Editing a nanobody against a STAS domain-containing protein

The target is a STAS domain-containing protein from Bacillaceae, possibly a single domain of it: MKKYDINIVNDKNTIEIEVRGSFEEEDVQNFVRDYQSAVSAVNVEDFTLEVDCTNMDILRQEMIPQLENSFKMYKESGFNIVQFNTKSNAILKLQLHRLARNVGMKNAKIVEV

Our starting nanobody, numbered sequentially along its chain, is: QVQLVESGGGLVQAGGSLRLSCAASGFTLDDYIPAWFRRAPGKEREFVAAIDTADGETFYTDSVKGRFTISRDHAKNTVSLQMNSLRPEDTAVYYCAALPDGWFGVLDLDRAYWGQGTRVTVSA

Predicted complex (target, then binder):
Amino acid sequence: MKKYDINIVNDKNTIEIEVRGSFEEEDVQNFVRDYQSAVSAVNVEDFTLEVDCTNMDILRQEMIPQLENSFKMYKESGFNIVQFNTKSNAILKLQLHRLARNVGMKNAKIVEV
Amino acid sequence: QVQLVESGGGLVQAGGSLRLSCAASGFTLDDYIPAWFRRAPGKEREFVAAIDTADGETFYTDSVKGRFTISRDHAKNTVSLQMNSLRPEDTAVYYCAALPDGWFGVLDLDRAYWGQGTRVTVSA
């Protein structure tokens, strides 16, 4: 069963990411490949990256190194906006806010959906 | 000795206001994210508010947005919670917390310092 989806939604100028479970090393390699393929298919400067965080819980320290690598990849891609969609979870929003700031992602938005 | 001491709790009628204060001793709050949590009778402790001292951004649980304001005083090494338009459901013991950084600046709640709590009772 695939643990993620990456969808280009041209009508919205958006790439949508959904994650459905814990990644093993093979999942990470597949995700990076599919992500890079999607990014190279669009003019990212005109696009929003929309990341579904609605099923995330408060971040534990062991999750942070891999998540930080993903955030760096999102920042370096050069999207117009990187949007993280969350449920009402103020601690998670604070944690995501600080991680985005620490990788230098100035175009991050954290949105309650 | 590291301590967080809350003050300002009490009994107040619905619609009223209280200001909670939390003083840190034995360490500086500058190195931490000050926060308030609360525990209502028969319920688990829940997050109320925090202020990110690095950029001044504030974070509130939905039920208190627009009514509560968190602030800090660098010189006095304190954090405060101004609580306006109080409701009976705000009745709880309020705890001050100092949340430390973890990896890449992401807060590690497992290593937080906690105060003893101050009781707030809001009567109908």
């Amino acid at each position: 069963m695939k643990k993620y989806d990456i969808n280009i939604v041209n009508d919205k100028n958006t790439i949508e990411i959904e994650v459905r479970g814990s990644f093993e090393e093979e999942d990470v390699q597949n995700f990076v490949r599919d992500y890079q393929s999607a990014v190279s298919a669009v003019n990212v400067e005109d696009f929003t990256l929309e990341v579904d965080c609605t099923n995330m819980d408060i971040l534990r320290q062991e999750m942070i190194p891999q998540l930080e690598n993903s955030f760096k990849m999102y920042k370096e891609s050069g999207f117009n906006i990187v949007q993280f969609n969350t449920k009402s979870n103020a601690i998670l929003k604070l944690q995501l806010h600080r991680l985005a700031r620490n990788v230098g992602m100035k175009n991050a938005k954290i949105v309650e959906v | 000795q590291v301590q967080l001491v809350e003050s300002g709790g009490g009994l107040v009628q619905a619609g009223g206001s209280l200001r909670l204060s939390c003083a840190a001793s034995g360490f500086t709050l500058d190195d931490y994210i000050p926060a308030w949590f609360r525990r209502a009778p028969g319920k688990e402790r829940e997050f109320v508010a925090a202020i990110d001292t690095a950029d001044g951004e504030t974070f509130y649980t939905d039920s208190v947005k627009g009514r509560f304001t968190i602030s800090r005083d660098h010189a006095k090494n304190t954090v405060s919670l101004q609580m306006n338009s109080l409701r009976p459901e705000d009745t709880a013991v309020y705890y001050c917390a100092a949340l430390p950084d973890g990896w890449f600046g992401v807060l590690d709640l497992d290593r937080a310092y906690w105060g003893q709590g101050t009781r707030v009772t809001v009567s109908a």

Every structure and binding effect described here is a computational prediction, not a measurement.

We begin in CDR3 with Phe104→Ser, which is predicted to favor complex formation relative to the starting design. The phenylalanine rests against target Ile64, its backbone hydrogen-bonded to target Asn102. Serine instead touches and hydrogen-bonds to target Glu68, suggesting that a small donor suits this acidic neighbor. This design becomes the current lead.

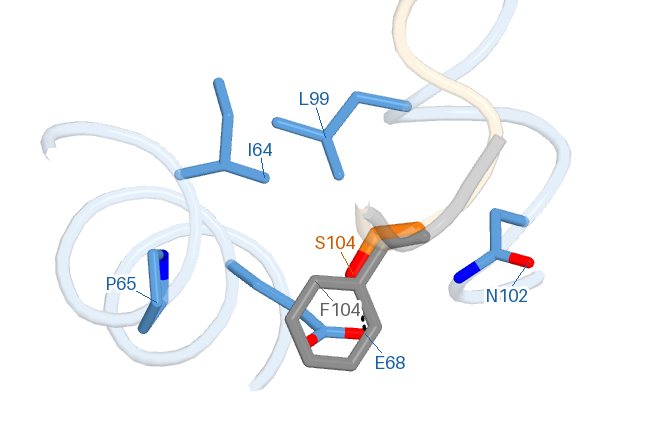
Phe104→Ser near target Ile64, Glu68 and Asn102, with the old side chain gray, the new one orange and target residues blue. Here and below, any dashes link polar atoms that lie close in one sampled model; the text goes by what most predictions agree on, which may be fewer bonds.

For the binder carrying Trp103→Tyr, next door, predicted association is disfavored relative to the current lead. Tryptophan covers target Ile64 and Pro65, with a backbone hydrogen bond to Gln61. Tyrosine keeps Ile64 but shifts toward target Leu99, Asn102 and Glu68. It bonds to Glu68 while binder Ser104 stops doing so, and other loop contacts disappear, apparently a poor exchange.

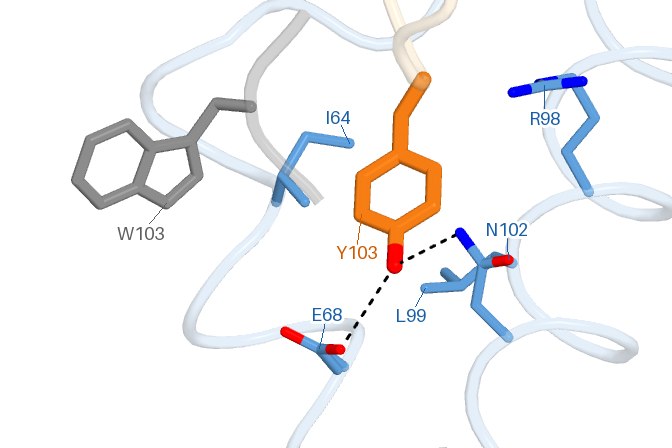
Trp103→Tyr, with the old binder overlaid on the new pose, near target Ile64, Glu68 and Asn102.

When Asp52→Gln is modeled in CDR2, the complex is greatly destabilized. Aspartate forms salt bridges with target Arg98 and Arg101, which neutral glutamine cannot do. Lost charge is a plausible cause, but the variant cannot be placed reliably enough to read its contacts.

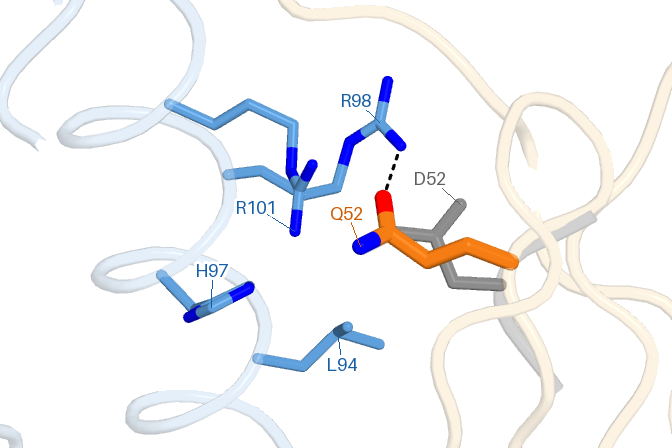
Asp52→Gln beside target Arg98 and Arg101.

With Trp103→Asn, interaction with the target is expected to be favored. Asparagine retains the backbone bond to target Gln61 and the contact with Ile64, though it gives up Pro65, and binder Asp110 loses its salt bridge to target Arg60. A large ring seems unnecessary here, although the contacts do not explain the gain. We carry the edit forward.

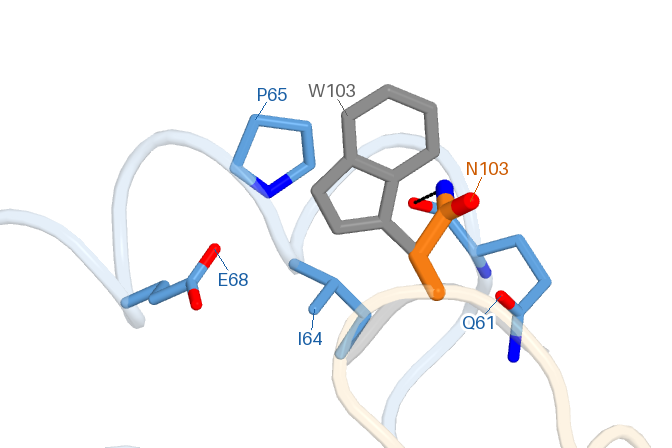
Trp103→Asn near target Gln61, Ile64 and Pro65.

Relative to the current lead, Asp52→Glu is predicted to disfavor complex formation. The bridges to target Arg98 and Arg101 survive, but packing against Leu94 and Arg98 goes, and CDR2 neighbors lose contacts with target His97 and Lys93. The longer side chain probably nudges the loop out of place.

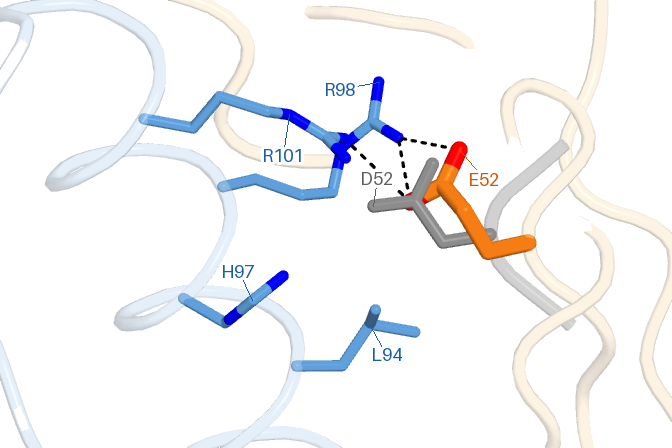
Asp52→Glu among target Leu94, His97, Arg98 and Arg101.

For the binder carrying Leu107→Val in CDR3, computed association is favored over the current lead. Valine keeps the contact with target Leu94 and the backbone bond to Gln95, while shedding leucine's packing against Gln95 and backbone bond to target Gln61. A compact hydrophobic group may fit more easily, though the contacts alone do not show why. Val107 joins Asn103 and Ser104 in the current lead.

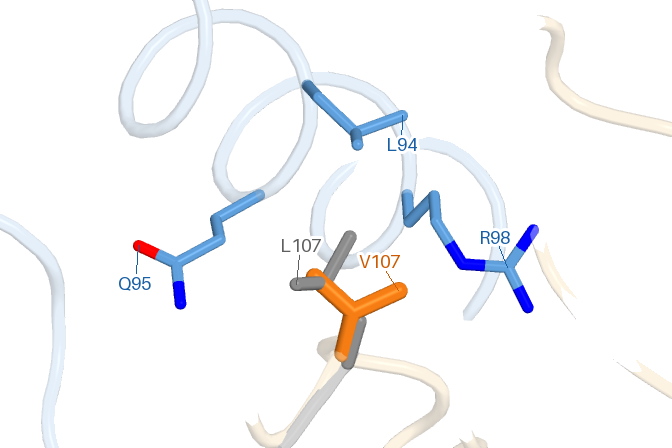
Leu107→Val beside target Leu94 and Gln95.

When Ile33→Leu is modeled in CDR1, the complex is strongly destabilized. Either isomer lies against target Leu94 and Arg98. Nearby, binder Asp52 stops packing against Arg98 and binder Val107 starts. Branching may matter to the fit around this arginine, but such small shifts hardly explain so large a loss.

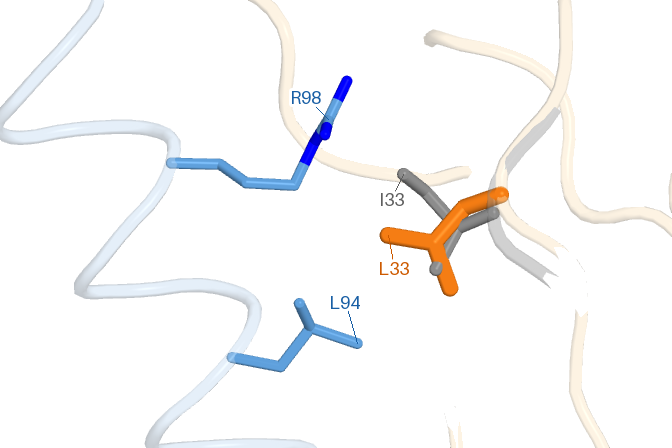
Ile33→Leu with target Leu94 and Arg98.

With Gly102→Tyr in CDR3, interaction is expected to be heavily disfavored. Glycine only grazes target Gln61, and tyrosine finds no lasting partner. Meanwhile, binder Asn103 and Val106 lose their backbone bonds to Gln61. Glycine allows backbone angles that other residues resist, so the loop's shape may depend on it.

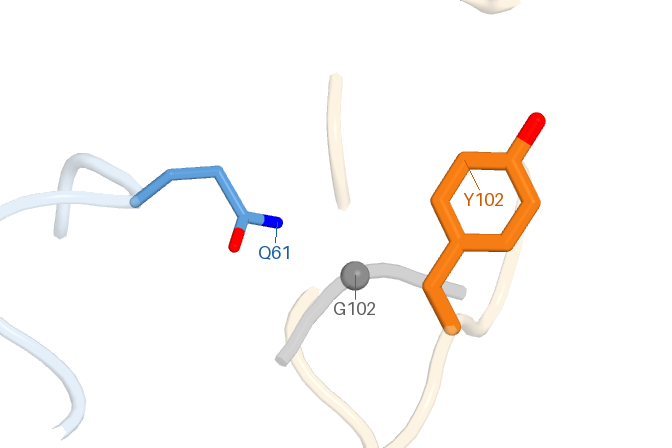
Gly102→Tyr near target Gln61.

Compared with the current lead, Val106→Gly is predicted to disfavor complex formation sharply. This CDR3 valine nestles among target Ile64, Gln95 and Leu99, its backbone bonded to Gln61. Glycine merely brushes Gln61 and Ile64, and binder Asn103 also leaves Ile64. Removing the side chain likely uncovers a largely hydrophobic patch.

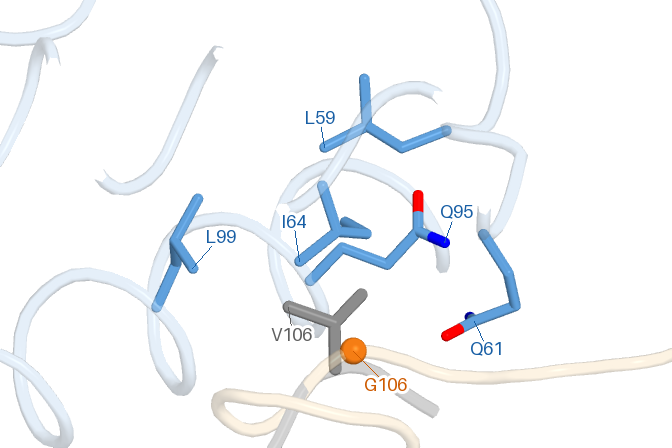
Val106→Gly among target Gln61, Ile64, Gln95 and Leu99.

For the binder carrying Asp101→Gln in CDR3, predicted association is about on par with the current lead. The salt bridge to target Arg98 gives way to a hydrogen bond and packing with the same arginine. A neutral polar partner seems adequate here, but without a gain, Asp101 stays.

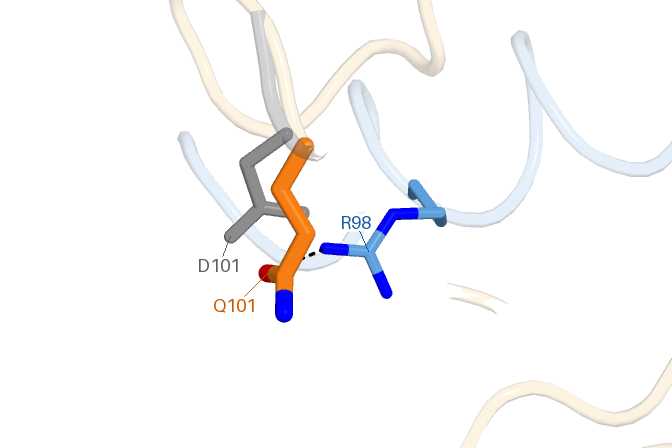
Asp101→Gln beside target Arg98.

When Asp52→Gly is modeled, the complex is severely destabilized. The salt bridges from this position to target Arg98 and Arg101 vanish, and glycine makes no persistent contact in their place. Binder Asp55 and Asp62 also lose hydrogen bonds to target His97 and Ser88, respectively. Asp52 appears to anchor this whole side of the interface.

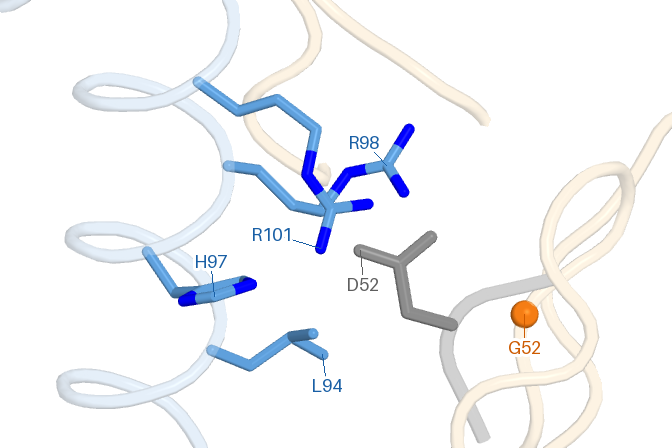
Asp52→Gly near target His97, Arg98 and Arg101.

In the Gly102→Gln trial, interaction is expected to be strongly disfavored. Glycine's faint touch on target Gln61 is replaced by nothing stable, and binder Asn103 loses its backbone bond to Gln61 and its packing against target Ile64. Since glutamine and tyrosine disturb the loop similarly, the difficulty may be having a side chain here at all.

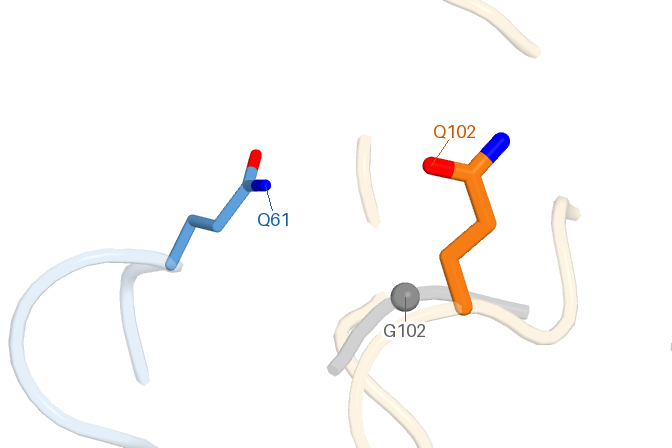
Gly102→Gln near target Gln61.

Relative to the current lead, Asp101→Tyr is predicted to disfavor complex formation. The salt bridge to target Arg98 becomes packing alone. Although a few contacts appear elsewhere, binder Asp52 loses its packing against Arg98 and its bridge to target Arg101. Alongside the glutamine result, this suggests that the position needs a polar bond to Arg98, or has little room for a ring.

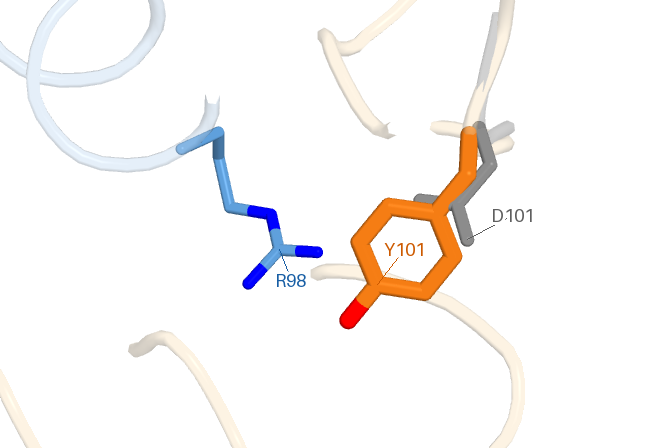
Asp101→Tyr beside target Arg98.

For Asp52→Glu, now tried on a current lead containing Val107, predicted association is disfavored by a wide margin. Again the bridges to target Arg98 and Arg101 remain while this residue's packing against Arg98 goes. Binder Lys65 also loses its bridge to target Glu112. We can infer that this position needs aspartate's short reach as well as its charge.

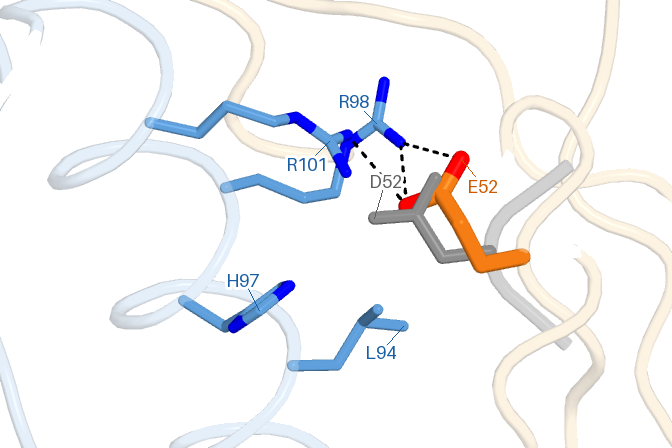
Asp52→Glu near target Leu94, His97, Arg98 and Arg101.

When Val106→Ile is modeled, the complex is destabilized. Isoleucine keeps valine's contacts with target Gln61, Ile64, Gln95 and Leu99 and also reaches Arg98, but binder Ser104 no longer packs against target Glu68. The extra carbon may crowd a space that valine already fills.

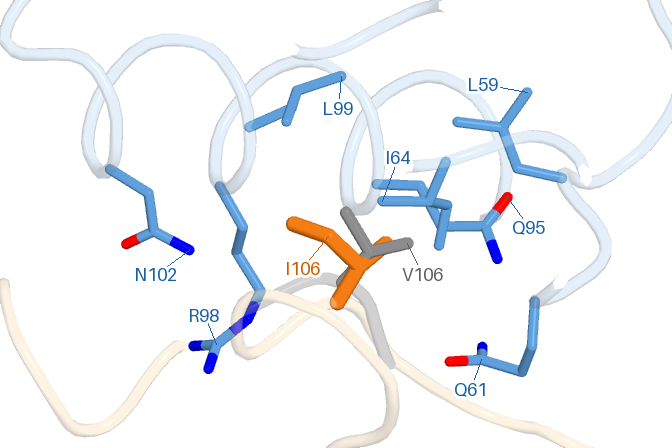
Val106→Ile among target Ile64, Gln95, Arg98 and Leu99.

With Phe59→Leu in CDR2, interaction is expected to be greatly disfavored. The phenyl ring spans target Lys93, Leu94 and His97, whereas leucine reaches only Leu94. Binder Asp55 and Glu57 also lose hold of His97. A broad, flat ring probably helps seat the loop against this helix.

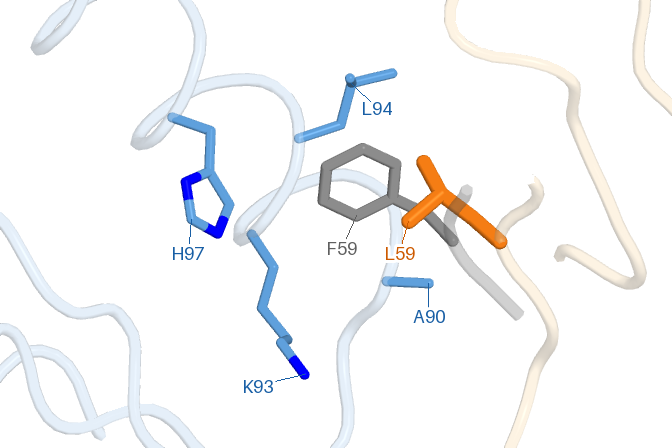
Phe59→Leu beside target Lys93, Leu94 and His97.

Compared with the current lead, Ser104→Asp is predicted to disfavor complex formation. Aspartate picks up packing against target Ile64 and a backbone bond to Asn102, but it replaces serine's hydrogen bond to target Glu68 with a nearby negative charge. Repulsion between the two acids likely outweighs the new contacts.

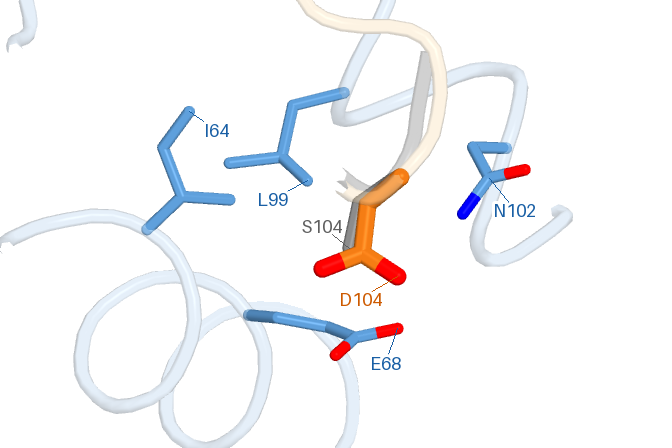
Ser104→Asp near target Ile64, Glu68 and Asn102.

The best design overall carries Trp103→Asn, Phe104→Ser and Leu107→Val. Its interface is modeled with confidence, and it is predicted to bind far better than the starting nanobody. Its sequence is: QVQLVESGGGLVQAGGSLRLSCAASGFTLDDYIPAWFRRAPGKEREFVAAIDTADGETFYTDSVKGRFTISRDHAKNTVSLQMNSLRPEDTAVYYCAALPDGNSGVVDLDRAYWGQGTRVTVSA

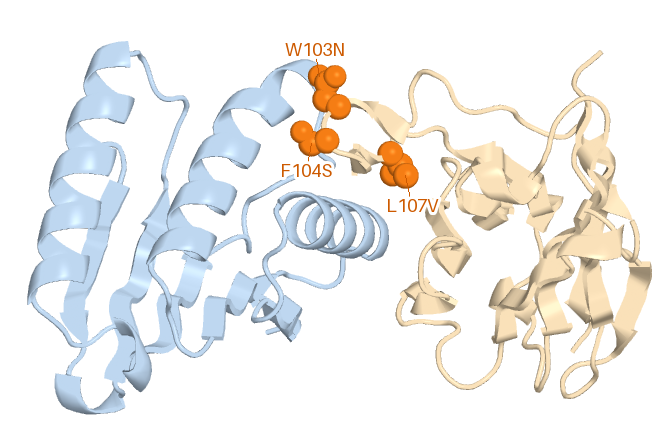
The final complex, with the target pale blue, the binder pale orange and the side chains that differ from the start as orange spheres.

So what does this target want from a binder? Along the helix bearing target Leu94, His97, Arg98 and Arg101, the predictions favor a short acid at binder position 52 to bridge both arginines, an aromatic ring at 59 and isoleucine at 33. Binder position 101 accepts either aspartate or glutamine as a polar partner for Arg98. In the rest of CDR3, they favor glycine at 102, asparagine at 103 beside target Gln61 and Ile64, and a small donor at 104 for target Glu68. Compact valines suit 106, against target Ile64 and Leu99, and 107, against target Leu94.

The same predictions argue against lengthening or neutralizing binder Asp52, putting leucine at 33 or 59, giving 102 a side chain, shrinking or enlarging Val106, and placing an acid beside target Glu68. At binder positions 101 through 104, they consistently favor a smaller residue over the aromatic rings examined.